# Side chains at the interface of a minibinder and an LRAT-like protein

The target is an LRAT-like domain-containing protein from Strongyloididae.

Target sequence: MSSGFLFDSQNFINDSLKPLFYDDRKYEKSEIFLPNKRPIETIFVSFNEIKDSLKPGDILEFKYPLFNHWAIFLGIYNCFYIVIHFRVVNPAPSMKHDIFIEPINTRNKVRINNINDHDVNRRLRSADEIRKLALERLEHHKKYNIITYNCKHFVNDLRYY

Starting minibinder sequence: MSAEEYFEEALKTAKEIVRKLIEVGEDGYGYNNLMGYLVAVTARMSKEHAKELLNSVIEIAEKNGANEDFREKAKELLEEV

In silico complex, binder last:
């Protein structure tokens, strides 16, 4: 049984990364500095199959055997593909959640799920704006009621105004 | 924290959360979070403790008619521990 709660990670970051710059050589400047509307919902595939299709700001959905998890792809940092997400704090026996920026490291299937880009009432942020907001949330996050607030709410709050 | 203390705290938390989800009438994604929590804590305890924790949560969920998808997944986890 895999016991890697969110990312199969075993030697995991106990503290969030705080990236100030990214390796954006693979991306067009418009994909970083302008809203990049991508209302796609892919099938679930391995990370290696999808990693070259990712654009900064994409909502990623991770499919574990008994639950799903949601994160935002931020880009490439120190040769890692990194996300920001709201997840349970390991190894506490309480159900406390917090915000982490960390590398993608999973054997489970992943998909891009930006389907809410179709919603005319949602105003899309640029990847640059999402990255700035991510660091702001890391430093000054609000209190969360984990009964009513989850990882899916978190990614929507970052991708959309 | 001892293994027994970890188990007792995880059991208390899991029961509290499932009861709150039932109380508020949650029918979806709140149970996804609880499911992720159950996977995480049962991976860090003995099989005996994991089974006891899961049986306790399932009993509460069944008695109160909690979300059917959650009940099925919790039983699946019980079989896998």
């Amino acid at each position: 049984m895999s016991s890697g709660f969110l990312f199969d990670s075993q030697n995991f970051i106990n503290d969030s990364l705080k990236p100030l710059f990214y390796d954006d050589r693979k991306y067009e400047k418009s994909e970083i500095f302008l809203p990049n509307k991508r209302p796609i919902e892919t099938i679930f595939v391995s990370f290696n199959e999808i990693k070259d299709s990712l654009k900064p700001g994409d909502i990623l959905e991770f499919k574990y055997p008994l639950f799903n998890h949601w994160a935002i792809f931020l880009g490439i940092y120190n040769c890692f593909y990194i996300v920001i997400h709201f997840r349970v704090v390991n190894p506490a026996p309480s159900m406390k959640h917090d915000i982490f920026i960390e590398p993608i490291n999973t054997r489970n299937k992943v998909r891009i799920n930006n389907i809410n880009d179709h919603d005319v009432n949602r105003r899309l942020r640029s990847a640059d704006e999402i990255r700035k907001l991510a660091l702001e949330r890391l430093e000054h996050h609000k209190k969360y009621n984990i009964i009513t607030y989850n990882c899916k709410h978190f990614v929507n709050d970052l991708r959309y105004y | 924290m001892s293994a027994e203390e970890y188990f007792e705290e995880a059991l208390k938390t899991a029961k509290e959360i499932v009861r709150k989800l039932i109380e508020v009438g949650e029918d979806g994604y709140g149970y996804n979070n609880l499911m992720g929590y159950l996977v995480a804590v049962t991976a860090r305890m003995s099989k005996e403790h994991a089974k006891e924790l899961l049986n306790s949560v399932i009993e509460i969920a069944e008695k109160n008619g909690a979300n059917e998808d959650f009940r099925e997944k919790a039983k699946e986890l019980l079989e896998e521990v």

All structures and binding outcomes here come from prediction, and none has been measured.

## Helices 1 and 2 around target Met95

What does tyrosine in place of Asn33, on binder helix 2, do to the starting design?

Result: Predicted affinity decreases sharply. Asn33 only grazes target Met95, His97, Ile146, Tyr149 and Asn150, and with tyrosine the binder cannot be placed reliably. Light contact, it seems, need not mean room for a ring. The starting design remains the baseline, the design to beat.

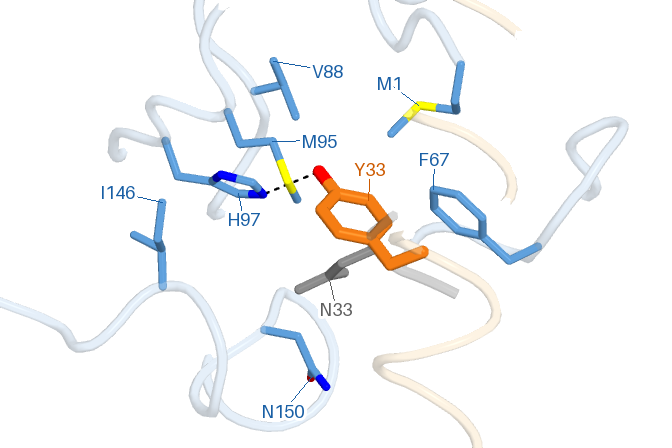
Tyrosine (orange) in place of binder Asn33 (gray), with target residues including Met95, His97 and Asn150 in blue. Dashes in these pictures mark polar contacts in a single prediction; a bond that most other predictions lack is treated as absent in the text.

How does leucine in place of Thr13, on binder helix 1, fare?

Result: The variant ranks lower and is set aside. Thr13 rests against target Ser94 and Met95, whereas the leucine variant has no dependable docking arrangement. A small, polar side chain may suit this loop better than a longer hydrocarbon.

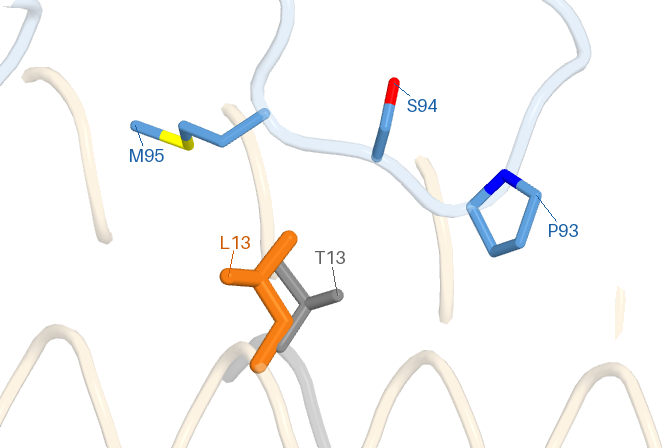
Leucine in place of binder Thr13, with target Pro93, Ser94 and Met95.

What follows from tryptophan in place of Tyr37 on binder helix 2?

Result: This mutation is expected to enhance affinity greatly, and it enters the baseline. Tyr37 lies against target Pro93, Ser94 and Met95 and hydrogen bonds to the Pro93 backbone. Tryptophan keeps Pro93 and Met95, reaches target Val88, and bonds to the Ala92 backbone instead. On helix 1, binder Tyr6 and Thr13 gain hydrogen bonds to the backbones of target Pro91 and Pro93, respectively, and binder Ala10 meets Pro93. The broader ring plausibly seats this loop against both helices.

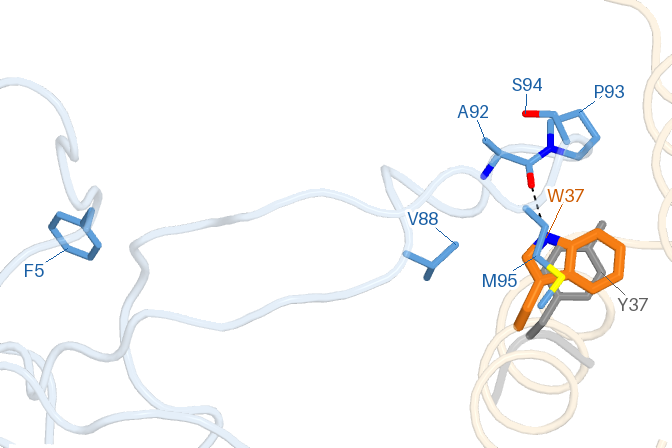
Tryptophan in place of binder Tyr37, with target Val88, Ala92, Pro93 and Met95.

## The target's Asn90 to Met95 loop and its surroundings

With Trp37 in the binder, what is the effect of arginine in place of Ala40 on helix 2?

Result: It is predicted to impair binding severely, so alanine stays. Ala40 hardly reaches target Val88, while arginine presses on Val88 and Asn90 and hydrogen bonds to the latter. These added contacts do not explain the loss, though confining a long, charged side chain may be costly.

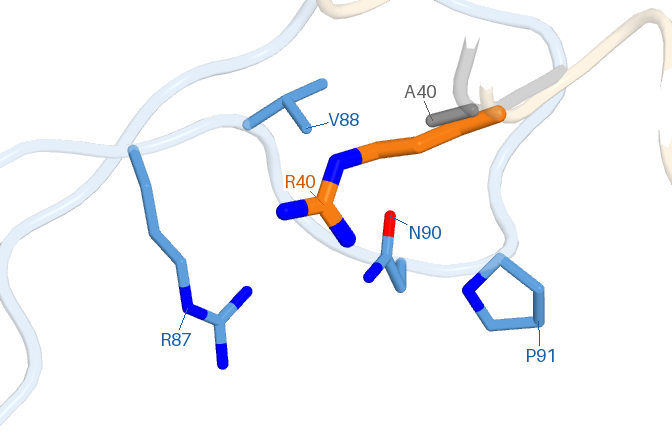
Arginine in place of binder Ala40, with target Arg87, Val88, Asn90 and Pro91.

How does tyrosine in place of binder Asn33 behave on this baseline?

Result: Again the variant ranks far lower. Asn33 now sits against target His97 and Asn150 and hydrogen bonds to the backbones of Ile146 and Tyr149. Tyrosine yields no trustworthy complex, perhaps because it cannot fit where the short amide does.

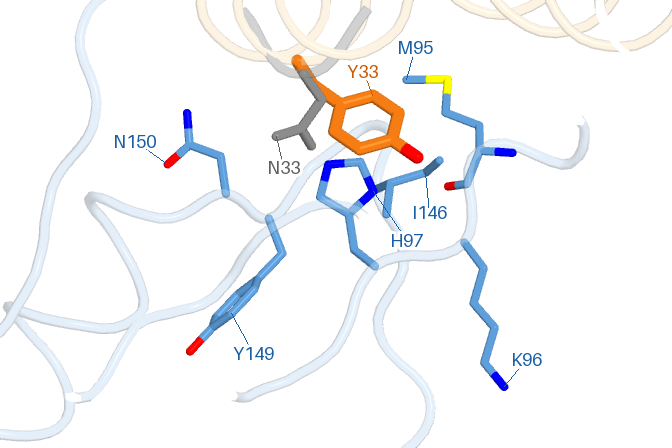
Tyrosine in place of binder Asn33, overlaid on the baseline pose, with target His97, Ile146, Tyr149 and Asn150.

What happens with leucine in place of Tyr6 on binder helix 1?

Result: Predicted affinity decreases, and tyrosine is retained. Leucine still touches target Pro93 but has no hydroxyl for the hydrogen bond to the Pro91 backbone. Binder Ala10 loses Pro93, and binder Thr13 loses both its bond to that residue and its contact with Ser94. New hydrogen bonds, from binder Tyr29 to target Trp70 and from binder Trp37 to the Ser94 backbone, apparently do not compensate.

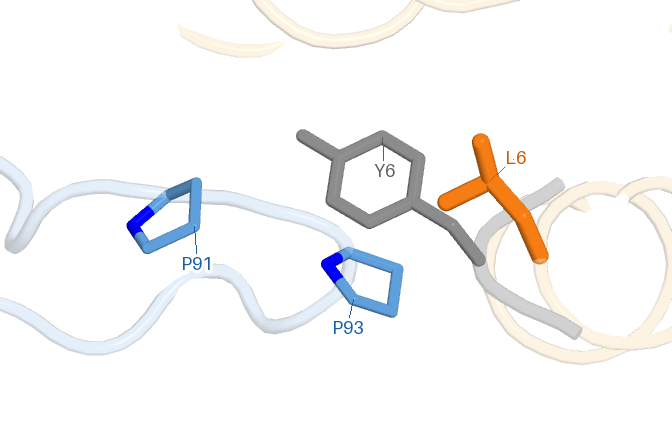
Leucine in place of binder Tyr6, with target Pro91 and Pro93.

Where does histidine in place of Arg44, on binder helix 2, rank?

Result: It ranks far lower than the baseline. Arg44 leans on target Pro91, and with histidine the binder's position becomes uncertain. The shorter side chain may lack the reach to hold this end of the loop.

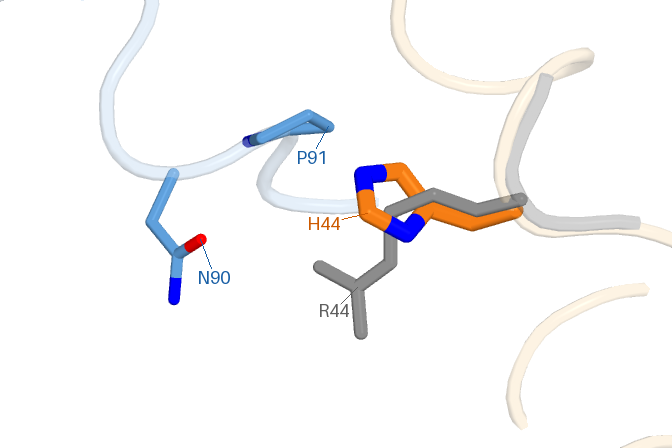
Histidine in place of binder Arg44, overlaid on the baseline pose, with target Asn90 and Pro91.

What about tryptophan in place of Lys20 on binder helix 1?

Result: The mutation is expected to reduce affinity greatly and is dropped. Lys20 lies against target Ile147, and no reliable complex emerges with tryptophan. Lysine's flexible carbon chain can cover a hydrophobic neighbor, possibly in a space that a rigid double ring cannot use.

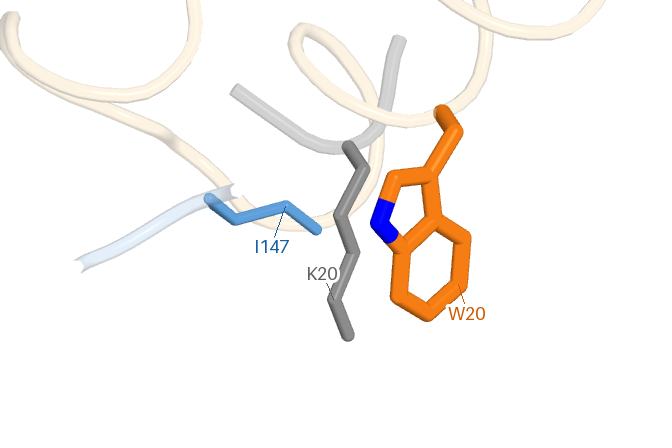
Tryptophan in place of binder Lys20, with target Ile147.

How does the binder respond to valine in place of Arg44?

Result: Predicted affinity decreases steeply. The binder shifts, so that position 44 leaves target Pro91 and merely brushes Asn105, while binder Tyr29 loses target His153. As with histidine, inadequate reach is a reasonable inference.

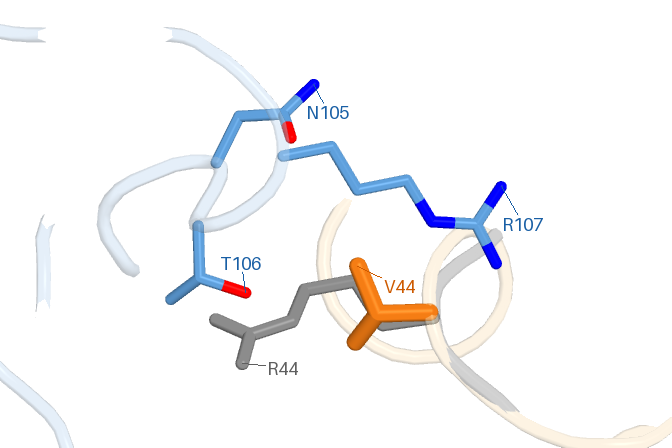
Valine in place of binder Arg44, with the baseline binder overlaid on the variant's pose near target Asn105, Thr106 and Arg107.

What does tryptophan in place of binder Asn33 do?

Result: It is predicted to impair binding heavily. The binder adopts a different pose, with Trp33 against target Ile101 and without asparagine's contacts at His97, Ile146, Tyr149 and Asn150. This suggests that the original niche cannot hold the ring.

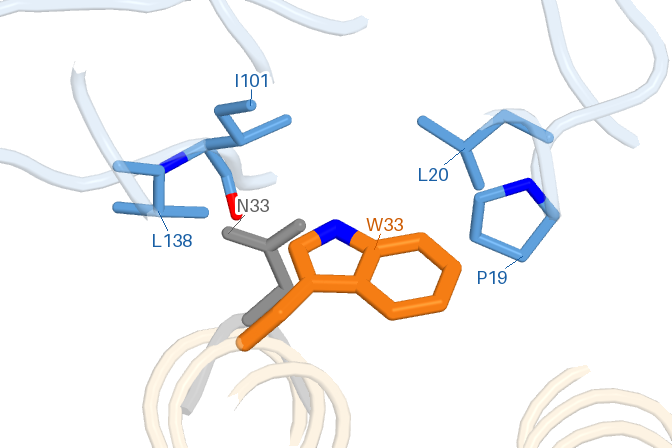
Tryptophan in place of binder Asn33, with the baseline binder overlaid on the variant's pose near target Pro19, Leu20, Ile101 and Leu138.

How does methionine in place of binder Trp37 compare with the baseline?

Result: The variant ranks far lower, and tryptophan stays. Trp37 spans target Val88, Pro93 and Met95 and bonds to the Ala92 backbone, whereas methionine leaves the docking unresolved. Although hydrophobic, it has neither the flat surface nor the hydrogen bond donor, and either could matter.

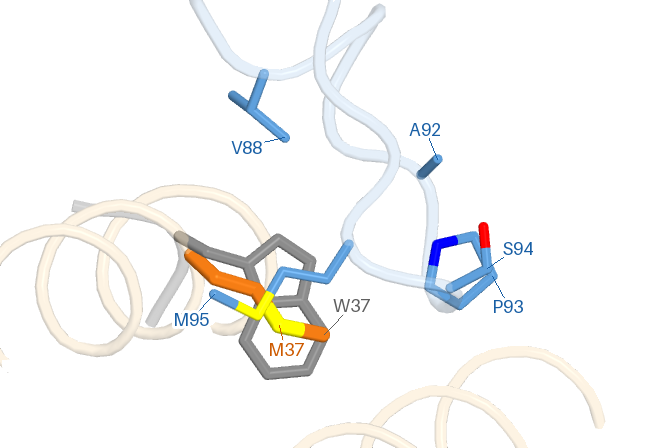
Methionine in place of binder Trp37, overlaid on the baseline pose, with target Val88, Ala92, Pro93 and Met95.

## Hydrophobic patches at target Ile147 and Leu66

What is the effect of valine in place of Ile17 on binder helix 1?

Result: Predicted affinity increases, and Val17 joins Trp37 in the baseline. Valine is one carbon smaller but touches the same target residues, Met95 and Ile147. Elsewhere, binder Tyr29 trades target His153 for packing and a hydrogen bond with Trp70. The helices may settle differently, but the Trp70 contacts also appear in the lower-ranking Leu6 variant, so they are not a sufficient explanation.

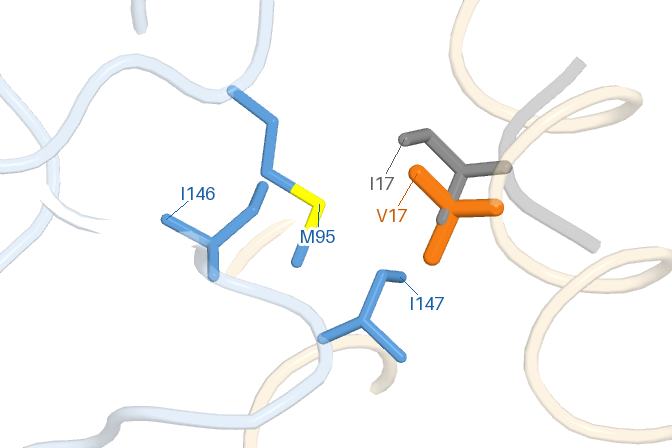
Valine in place of binder Ile17, with target Met95, Ile146 and Ile147.

What comes of isoleucine in place of Glu76 on binder helix 4?

Result: Predicted affinity is essentially unchanged, so the baseline keeps glutamate. Both side chains rest on target Leu66, which suggests that glutamate's carbon stem already supplies what this contact needs.

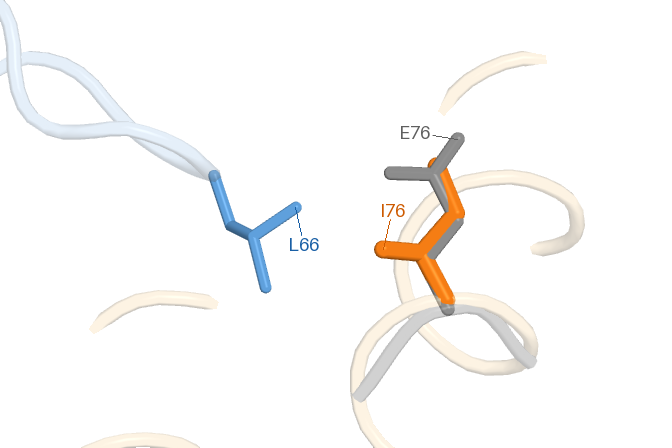
Isoleucine in place of binder Glu76, with target Leu66.

How does threonine in place of Met35, on binder helix 2, fare?

Result: It is expected to reduce affinity substantially and is not kept. Both residues contact target Leu66 and Phe67. However, binder Val39 loses Leu66 and binder Tyr29 loses Trp70, while new hydrogen bonds link the Tyr29 backbone to target Asn150 and binder Lys73 to the Leu66 backbone. Threonine is shorter, more polar and less suited to a helix, so it probably covers this patch less well.

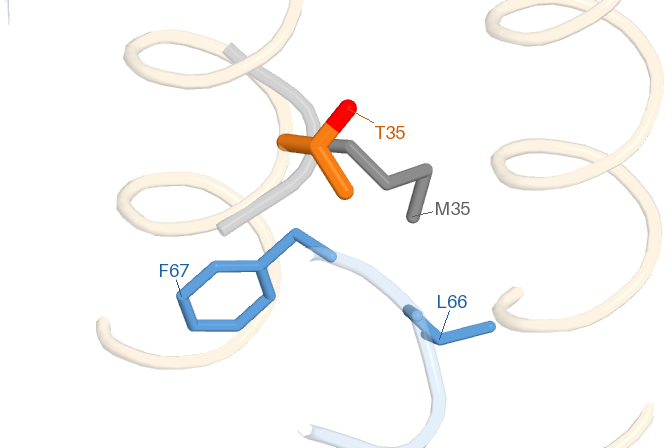
Threonine in place of binder Met35, with target Leu66 and Phe67.

## Along binder helix 2

What happens with alanine in place of binder Asn33?

Result: The variant ranks far lower. In this baseline Asn33 touches and hydrogen bonds to target His97, and alanine gives no convincing bound structure. Since a smaller residue loses as the aromatic ones do, the position appears to need polar bonding as well as compact size.

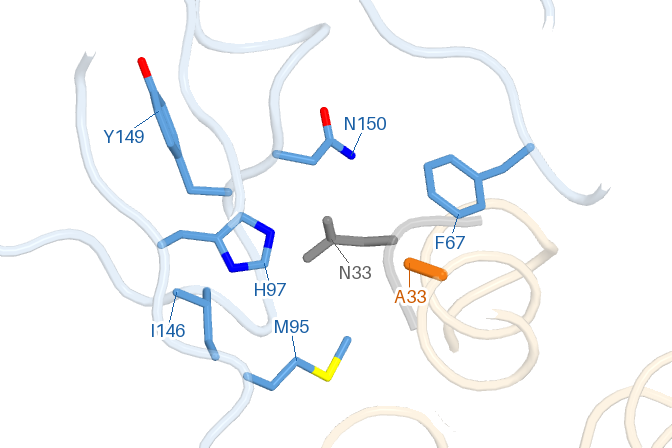
Alanine in place of binder Asn33, with target His97, Ile146, Tyr149 and Asn150.

With Val17 present, what does methionine in place of binder Trp37 do?

Result: Once more it is predicted to impair binding severely. Methionine keeps target Met95 but gives up Val88, Pro93 and the bond to the Ala92 backbone, and binder Leu34 loses Met95. This supports the idea that tryptophan ties several parts of the site together.

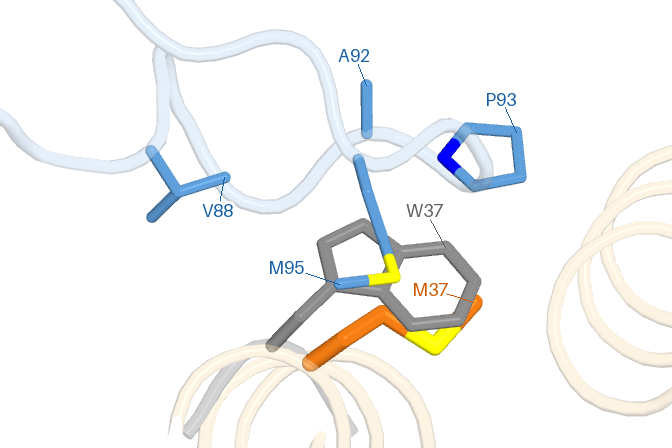
Methionine in place of binder Trp37, with target Val88, Ala92, Pro93 and Met95.

What follows from asparagine in place of binder Arg44?

Result: Predicted affinity decreases greatly. Arginine lies on target Pro91, while the asparagine variant cannot be positioned with confidence. Aromatic, hydrophobic and amide replacements all lose, which points to length, positive charge or both.

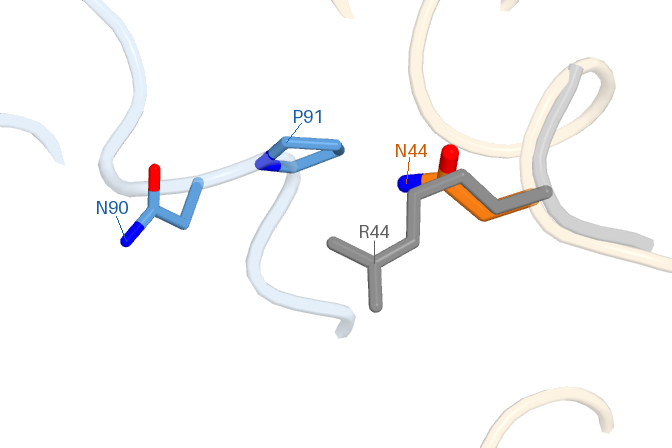
Asparagine in place of binder Arg44, overlaid on the baseline pose, with target Asn90 and Pro91.

How does the binder respond to aspartate in place of Tyr29?

Result: The mutation is predicted to improve binding and is carried forward. Tyr29 hydrogen bonds to target Trp70 and the Asn68 backbone, and lies against Trp70, Asn150, Cys151 and Lys152. Aspartate exchanges all this for a salt bridge with Lys152. A complementary charge seems to be worth more here than the ring's wider contact.

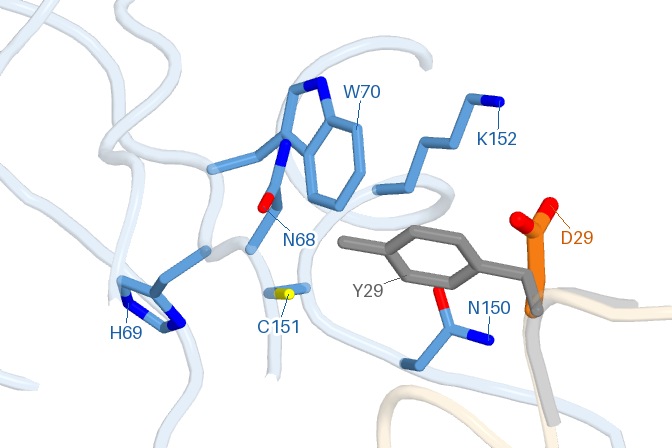
Aspartate in place of binder Tyr29, with target Asn68, Trp70, Asn150 and Lys152.

## The whole interface

The best design combines Val17, Asp29 and Trp37. It ranks far higher than the start, and its interface is predicted with confidence.

Final sequence: MSAEEYFEEALKTAKEVVRKLIEVGEDGDGYNNLMGWLVAVTARMSKEHAKELLNSVIEIAEKNGANEDFREKAKELLEEV

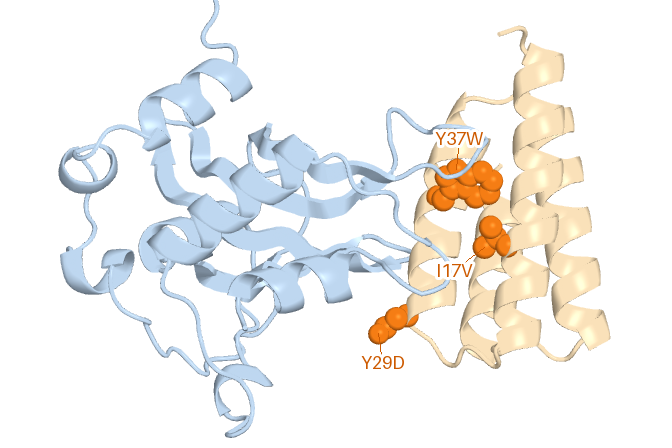
The final complex, with the target in pale blue, the binder in pale orange and the side chains that differ from the start as orange spheres.

The predictions favor a binder that holds the target's Asn90 to Met95 loop with two helices. Binder position 37 does best with tryptophan, which offers both a broad ring and a hydrogen bond to the target backbone. Binder Tyr6 and Thr13 add further bonds to that backbone, and the long Arg44 reaches target Pro91 and, in the final design, Asn90.

Beside the loop, the predictions favor compact polar residues on the binder: Asn33 against target His97 and Asp29 opposite target Lys152. The hydrophobic patches suit aliphatic or flexible side chains, with binder Met35 on target Leu66 and Phe67, and binder Val17 and Lys20 on target Ile147. Binder position 76 accepts glutamate or isoleucine about equally.

The binder changes predicted to be harmful are aromatic residues or alanine at 33, tryptophan at 20, arginine at 40, leucine at 6 or 13, threonine at 35, methionine at 37 and shorter residues at 44. Throughout, the predictions appear to reward a side chain's fit in size and chemistry more than the number of residues it touches.